Engineer: An arginine stands out among the leucines of a loop on our target, ERCC4 domain-containing protein EP364R. The binder is a nanobody, and numbering is sequential along each chain.

Target: MEELISSIVILVDTREKVNSHITDYFDRKEIKYKKKALSYGDYSFMIPANEKLGILRDLYFTNSCVIERKASLEEISGNLTKERDRFEKELCLAPKTKVLLIENASYEDIAIGNYDTKYNRKSFIASIHSFWFKYNIPVMFMPNNQYSGLFIREYFEYFLKNYLR

Starting nanobody: QVQLVESGGGLVQPGGSLRLSCAASGFFFLLYDMNWVRQPPGKGLEWVSGINNNPSNTTYADSVEGRFTIIRDNDKKMVYLQMTSLKTEDTAVYYCARYGPTSDDLDFDHEGQGTQVTVSS

Structure prediction before any mutation:
Amino acid sequence: MEELISSIVILVDTREKVNSHITDYFDRKEIKYKKKALSYGDYSFMIPANEKLGILRDLYFTNSCVIERKASLEEISGNLTKERDRFEKELCLAPKTKVLLIENASYEDIAIGNYDTKYNRKSFIASIHSFWFKYNIPVMFMPNNQYSGLFIREYFEYFLKNYLR
Amino acid sequence: QVQLVESGGGLVQPGGSLRLSCAASGFFFLLYDMNWVRQPPGKGLEWVSGINNNPSNTTYADSVEGRFTIIRDNDKKMVYLQMTSLKTEDTAVYYCARYGPTSDDLDFDHEGQGTQVTVSS
């Protein structure tokens, strides 16, 4: 178990930008990661081949477990308004296990309208909850984005641990 | 070190029943989806059935749906194929195979020599 878990390689989508706070965390903690074009989400993981573990080929969880990252409420509000049809299509096609990581934001920020867009706060809250159930995408707010790397690593570790129960 | 050992094949009359077994060893069993594939005489491999590491999540080829049941015992590292209402076209060598969580089906492993099922009057 420990050897398998320690072999996790985090996959960072090649289009992911402005994420040095995440990759610096991975570097500092010696967490393995590499860039890979992902069909869904911004982060996923893989397990390298390891003959000792009976893993004969690299195992990709890119169609099993992904993280979608939004850097701000302003970014996701664009997805929920201007880009809504495209975003909903992507969520519909995305893997069964997924989470929406919204950095530099809290539920309170939405509730009181503390964001720099015209998207109505009642509509914003309704969209967050509606997407949660319609597309099976829970939301994790990360008010301090210095913990995003920790969240990403723990999310994949515990997905794998529960996958093996 | 990875081993999949099939057993339980035999000769059976049309309409009969048979249960195949597959013993797995040498790997994290729960990491893989498990499958049955078959090779009819003089033909290529065809997929029969699959089961997720959640044993309630099963899939079947159209030709066997309603007649075959795939079962997985994660504690014993066993896969079974319960076959009923057997037809002569079910005659084949049956192989147990594993499939990892990848984005496509290119990496079927099938191990061992399979087990012969013959459905004949």

How do they meet?

Analyst: The structures and binding effects are all model predictions, so experiments might show something different. The binder's first loop, CDR1, lies against a hydrophobic patch including target Leu4, Ile55, Leu59 and Leu164. Its third loop, CDR3, follows the target loop that holds that arginine, Arg57. Each step is compared with the reference, the best design so far.

Engineer: What does p.Pro101Gln do in CDR3?

Analyst: It ranks worse, so the start remains the reference. The proline rests against target Leu59 and Phe61, whereas the glutamine variant cannot be placed reliably. Lost packing may contribute, but the cause is uncertain.

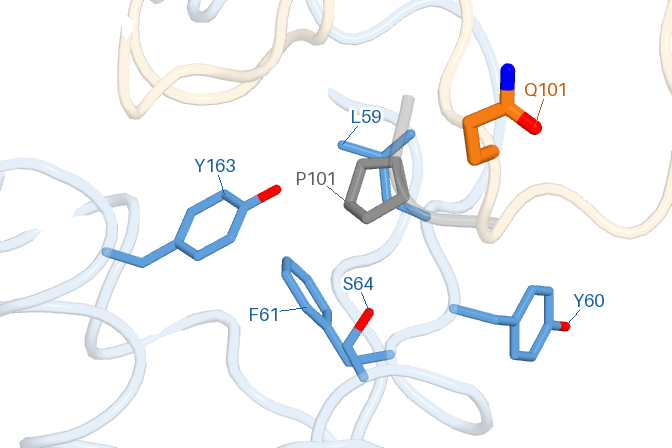
The p.Pro101Gln variant laid onto the earlier pose near target Leu59, Tyr60 and Phe61, with the old side chain gray, the new orange and target residues blue. Dashes in these pictures mark polar contacts in a single prediction; only those that persist from model to model count as bonds in the text.

Engineer: And p.Phe28Ile, in CDR1?

Analyst: Predicted affinity rises, and this becomes the reference. Phenylalanine touches target Leu4 and Leu53. Isoleucine keeps only Leu4 at this step, but binder Leu31 now reaches Leu4 too. The smaller hydrophobic side chain may let the loop settle against that helix.

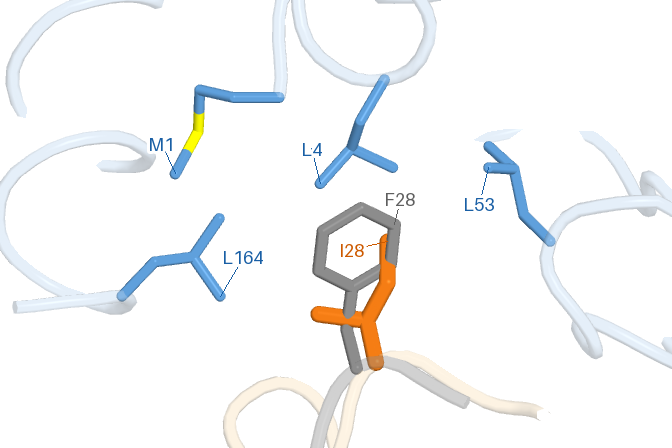
Close-up of p.Phe28Ile with target Met1, Leu4, Leu53 and Leu164.

Engineer: How about p.Leu30Pro, in the same loop?

Analyst: It comes out behind in the prediction and is dropped. Leucine contacts target Leu164, and with proline there is no dependable pose. Proline shortens the side chain's reach and restricts the backbone, and either could matter.

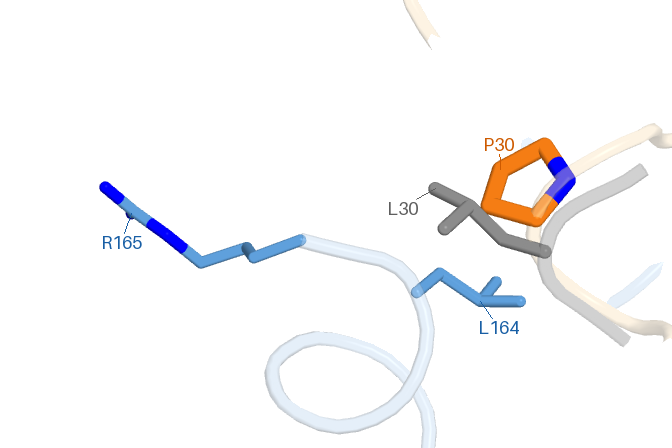
Close-up of p.Leu30Pro with target Leu164 and Arg165.

Engineer: What happens with p.Ser103Glu, in CDR3?

Analyst: It is predicted to bind better and is carried forward. Serine has no stable partner in the reference, while glutamate forms a salt bridge with Lys36 on a target strand and lies against target Tyr60. Its length and negative charge probably both help. Nearby, binder Pro101 trades target Phe61 for Tyr60, and binder Thr102 meets target Arg57.

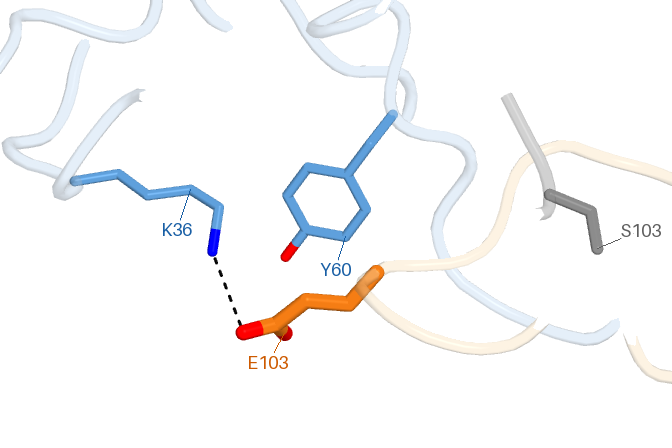
Close-up of p.Ser103Glu with target Lys36 and Tyr60, the old binder laid onto the new pose.

Engineer: Further along CDR3, what about p.Phe108Lys?

Analyst: That ranks better and becomes the reference. Phenylalanine only grazes target Arg57, whereas the lysine hydrogen-bonds to it through its backbone. Binder Asp107 gains a salt bridge with Arg57 as Thr102 loses its contact. The benefit may come from a rearranged loop, since the lysine's own charge has no evident partner.

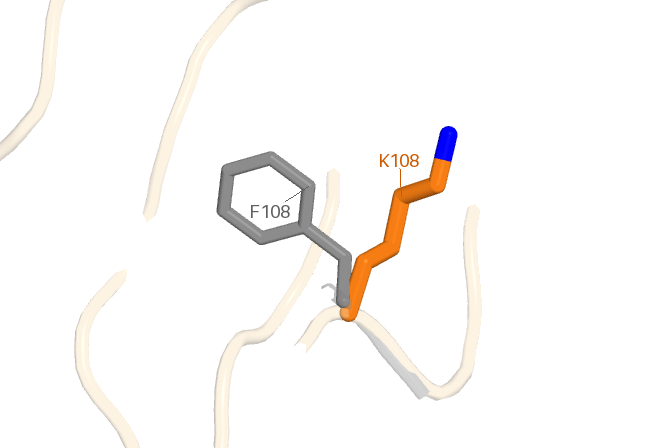
Close-up of p.Phe108Lys, with no target residue near enough to draw.

Engineer: And next door, p.Asp109Glu?

Analyst: Predicted affinity falls, so aspartate stays. Both acids lie against target Arg57. The longer glutamate adds a hydrogen bond to that residue's backbone, and binder Pro101 regains target Phe61. These added contacts don't explain the decline.

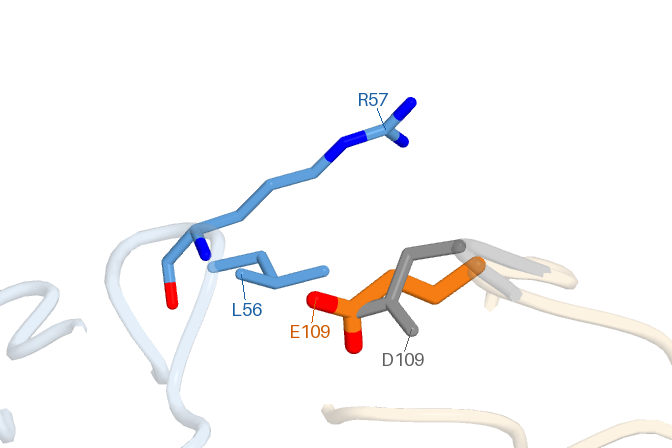
Close-up of p.Asp109Glu with target Leu56 and Arg57.

Engineer: How does p.Asp105Gly fare, in the middle of CDR3?

Analyst: It comes out ahead in the prediction and is kept. Aspartate has no lasting target contact, and glycine merely brushes target Asn63, but binder Pro101 recovers its packing against target Phe61. Glycine may permit a more comfortable turn, or removing an unpaired charge may help.

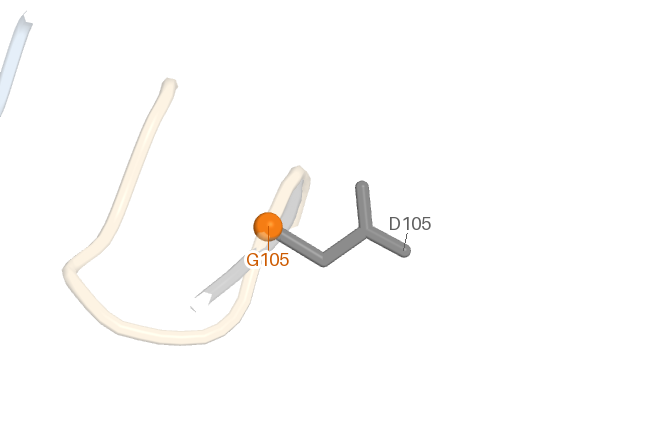
Close-up of p.Asp105Gly, with no target residue within drawing range.

Engineer: What about p.Arg98Gly, at the base of CDR3?

Analyst: It is predicted to bind worse, and arginine stays. Arginine hydrogen-bonds to the backbone of target Gly54 and leans on Leu56, while glycine holds neither. Binder His110 picks up Leu56, but binder Leu31 and Tyr32 both lose target Leu59, suggesting that the arginine also helps seat CDR1.

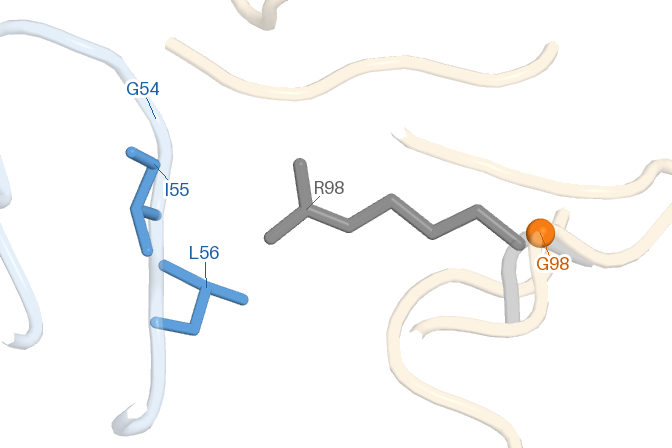
Close-up of p.Arg98Gly with target Gly54, Ile55 and Leu56.

Engineer: What does p.Pro101Tyr do?

Analyst: It ranks about the same, leaving the reference unchanged. Proline by now touches target Leu59, Tyr60 and Phe61, and shares a backbone-to-backbone hydrogen bond with Tyr60. Tyrosine keeps that bond without the packing. At target Arg57, binder Lys108 regains a backbone bond that has lapsed in the reference, while Asp109 loses contact. These changes may roughly cancel.

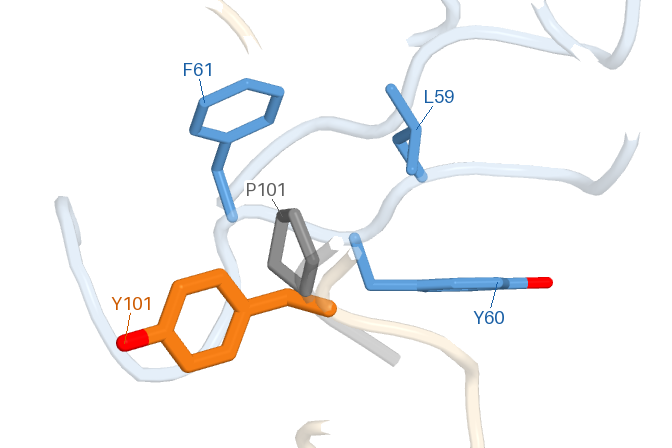
Close-up of p.Pro101Tyr with target Leu59, Tyr60 and Phe61.

Engineer: Back in CDR1, how is p.Leu31Val?

Analyst: Predicted affinity falls, and the mutation is set aside. Leucine spans target Leu4, Ile55, Leu59 and Leu164. Valine retains only Leu164, apparently being too short to fill the patch. A hydrogen bond from its backbone to target Tyr163, and another from binder Lys108 to target Arg57, do not make up the difference.

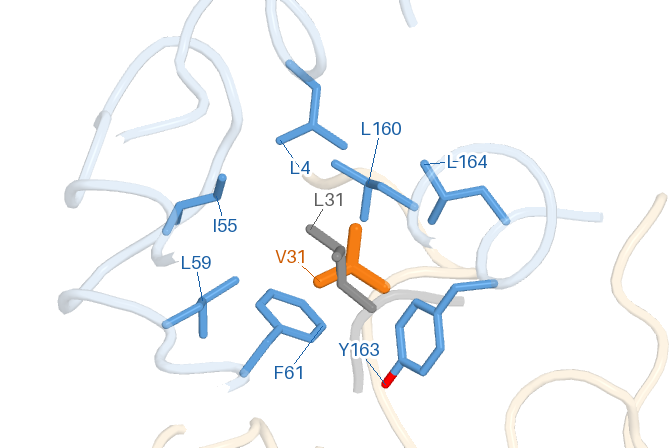
Close-up of p.Leu31Val with target residues including Leu4, Ile55, Leu59, Tyr163 and Leu164.

Engineer: And p.Arg98Val?

Analyst: It comes out far behind in the prediction, so the reference holds. Valine cannot supply arginine's hydrogen bond to target Gly54 and hardly reaches Leu56. Binder Phe27 and Ile28 gain contacts with Leu56 and Gly54 respectively, while binder Val2 loses Gly54 and Leu31 loses target Leu4 and Ile55. CDR1 seems to slide out of its hydrophobic seat.

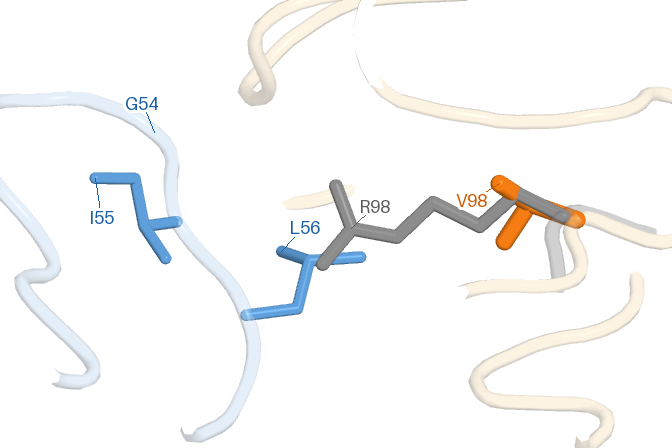
Close-up of p.Arg98Val with target Gly54, Ile55 and Leu56.

Engineer: What comes of p.Pro101Thr?

Analyst: Predicted affinity is essentially unchanged, and proline stays. Threonine gives up proline's packing but preserves the backbone bond with target Tyr60, and its hydroxyl adds another to that residue's backbone. Since tyrosine also preserves it, the backbone pairing may matter more here than side-chain shape.

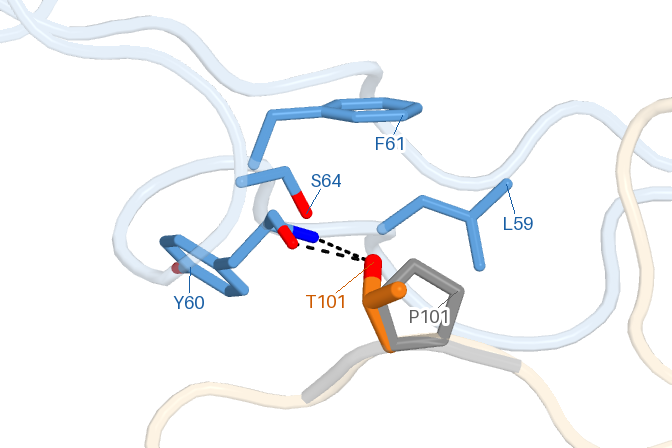
Close-up of p.Pro101Thr with target Leu59, Tyr60, Phe61 and Ser64.

Engineer: How does p.Tyr32Gly do, in CDR1?

Analyst: It ranks far worse and is not kept. Tyrosine lies against target Leu59, and the glycine variant has no trustworthy placement. Removing the ring plausibly uncovers that leucine and loosens the binder loop.

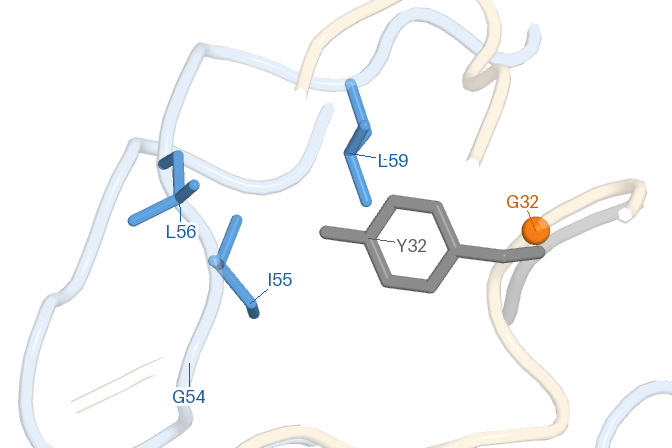
Close-up of p.Tyr32Gly with target Gly54, Ile55, Leu56 and Leu59.

Engineer: And beside it, p.Leu31Trp?

Analyst: Predicted affinity falls sharply, so leucine remains. It nestles among target Leu4, Ile55, Leu59 and Leu164, whereas tryptophan leaves the pose uncertain. The large ring is probably too bulky. Together with valine, this suggests a space sized for leucine.

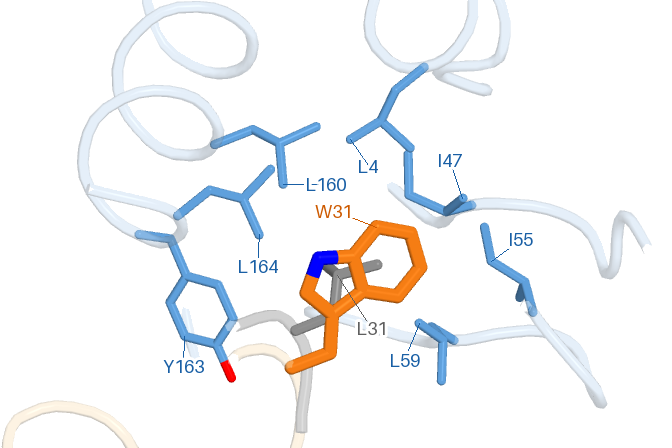
Close-up of p.Leu31Trp with target residues including Leu4, Ile55, Leu59 and Leu164.

Engineer: What about p.Gly100Pro, in CDR3?

Analyst: It is predicted to bind far worse and is dropped. Glycine just skims target Leu59. Proline meets target Arg57 instead, and binder Glu103 loses its packing against target Lys36. The rigid ring may forbid a backbone shape that positions the rest of the loop.

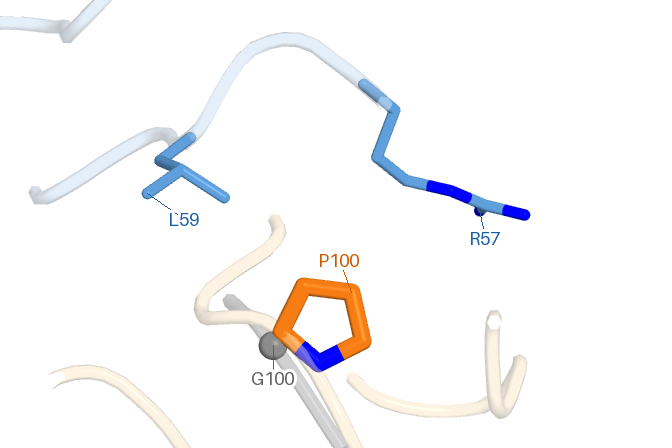
Close-up of p.Gly100Pro with target Arg57 and Leu59.

Engineer: How does p.Leu30Tyr compare?

Analyst: It ranks worse, and leucine is retained. Both side chains touch target Leu164, so the contacts don't account for the difference. A flexible aliphatic chain may simply fit this helix end better than the ring of tyrosine or proline.

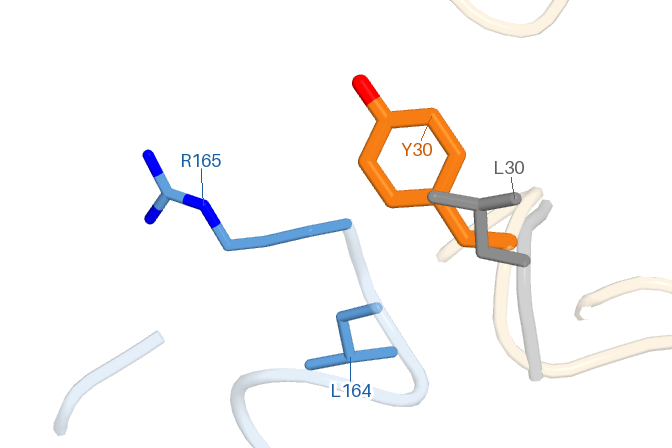
Close-up of p.Leu30Tyr with target Leu164 and Arg165.

Engineer: Which design is best overall?

Analyst: The one carrying p.Phe28Ile/p.Ser103Glu/p.Asp105Gly/p.Phe108Lys. It ranks far better than the start and has a confidently predicted interface, in which binder Ile28 touches target Leu53 as well as Leu4.

Final nanobody: QVQLVESGGGLVQPGGSLRLSCAASGFIFLLYDMNWVRQPPGKGLEWVSGINNNPSNTTYADSVEGRFTIIRDNDKKMVYLQMTSLKTEDTAVYYCARYGPTEDGLDKDHEGQGTQVTVSS

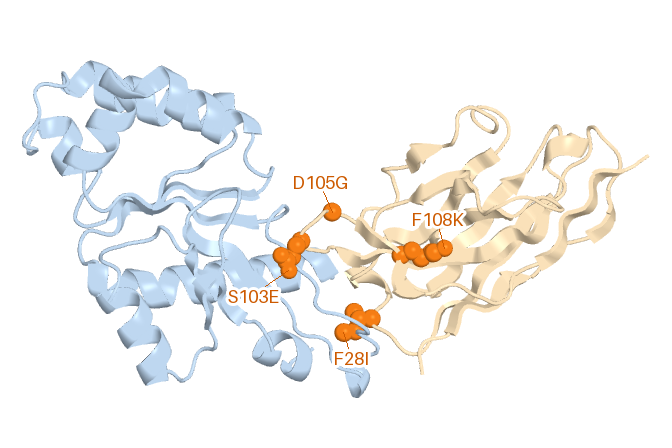
The whole final complex, with the target pale blue, the binder pale orange and side chains that differ from the start as orange spheres.

Engineer: So what does this target want from a binder?

Analyst: In CDR1, the predictions favor well-fitted hydrophobic side chains: Leu31 in the middle of the patch, Ile28 and Leu30 at its edges, and the ring of Tyr32 on target Leu59. Around them, binder Arg98 and Asn53 hydrogen-bond to the target backbone at Gly54 and Tyr163, though no step varies Asn53.

In CDR3, they favor acids facing the target's positive charges, with Glu103 at Lys36, and Asp107 and Asp109 at Arg57. They also prefer glycine at binder positions 100 and 105, lysine over phenylalanine at 108, and a residue at 101 that keeps the backbone pairing with target Tyr60, as proline, tyrosine and threonine do.

They disfavor proline or tyrosine at 30, valine at 31, glycine at 98, glutamine at 101 and glutamate at 109. The largest predicted losses come from tryptophan at 31, glycine at 32, valine at 98 and proline at 100.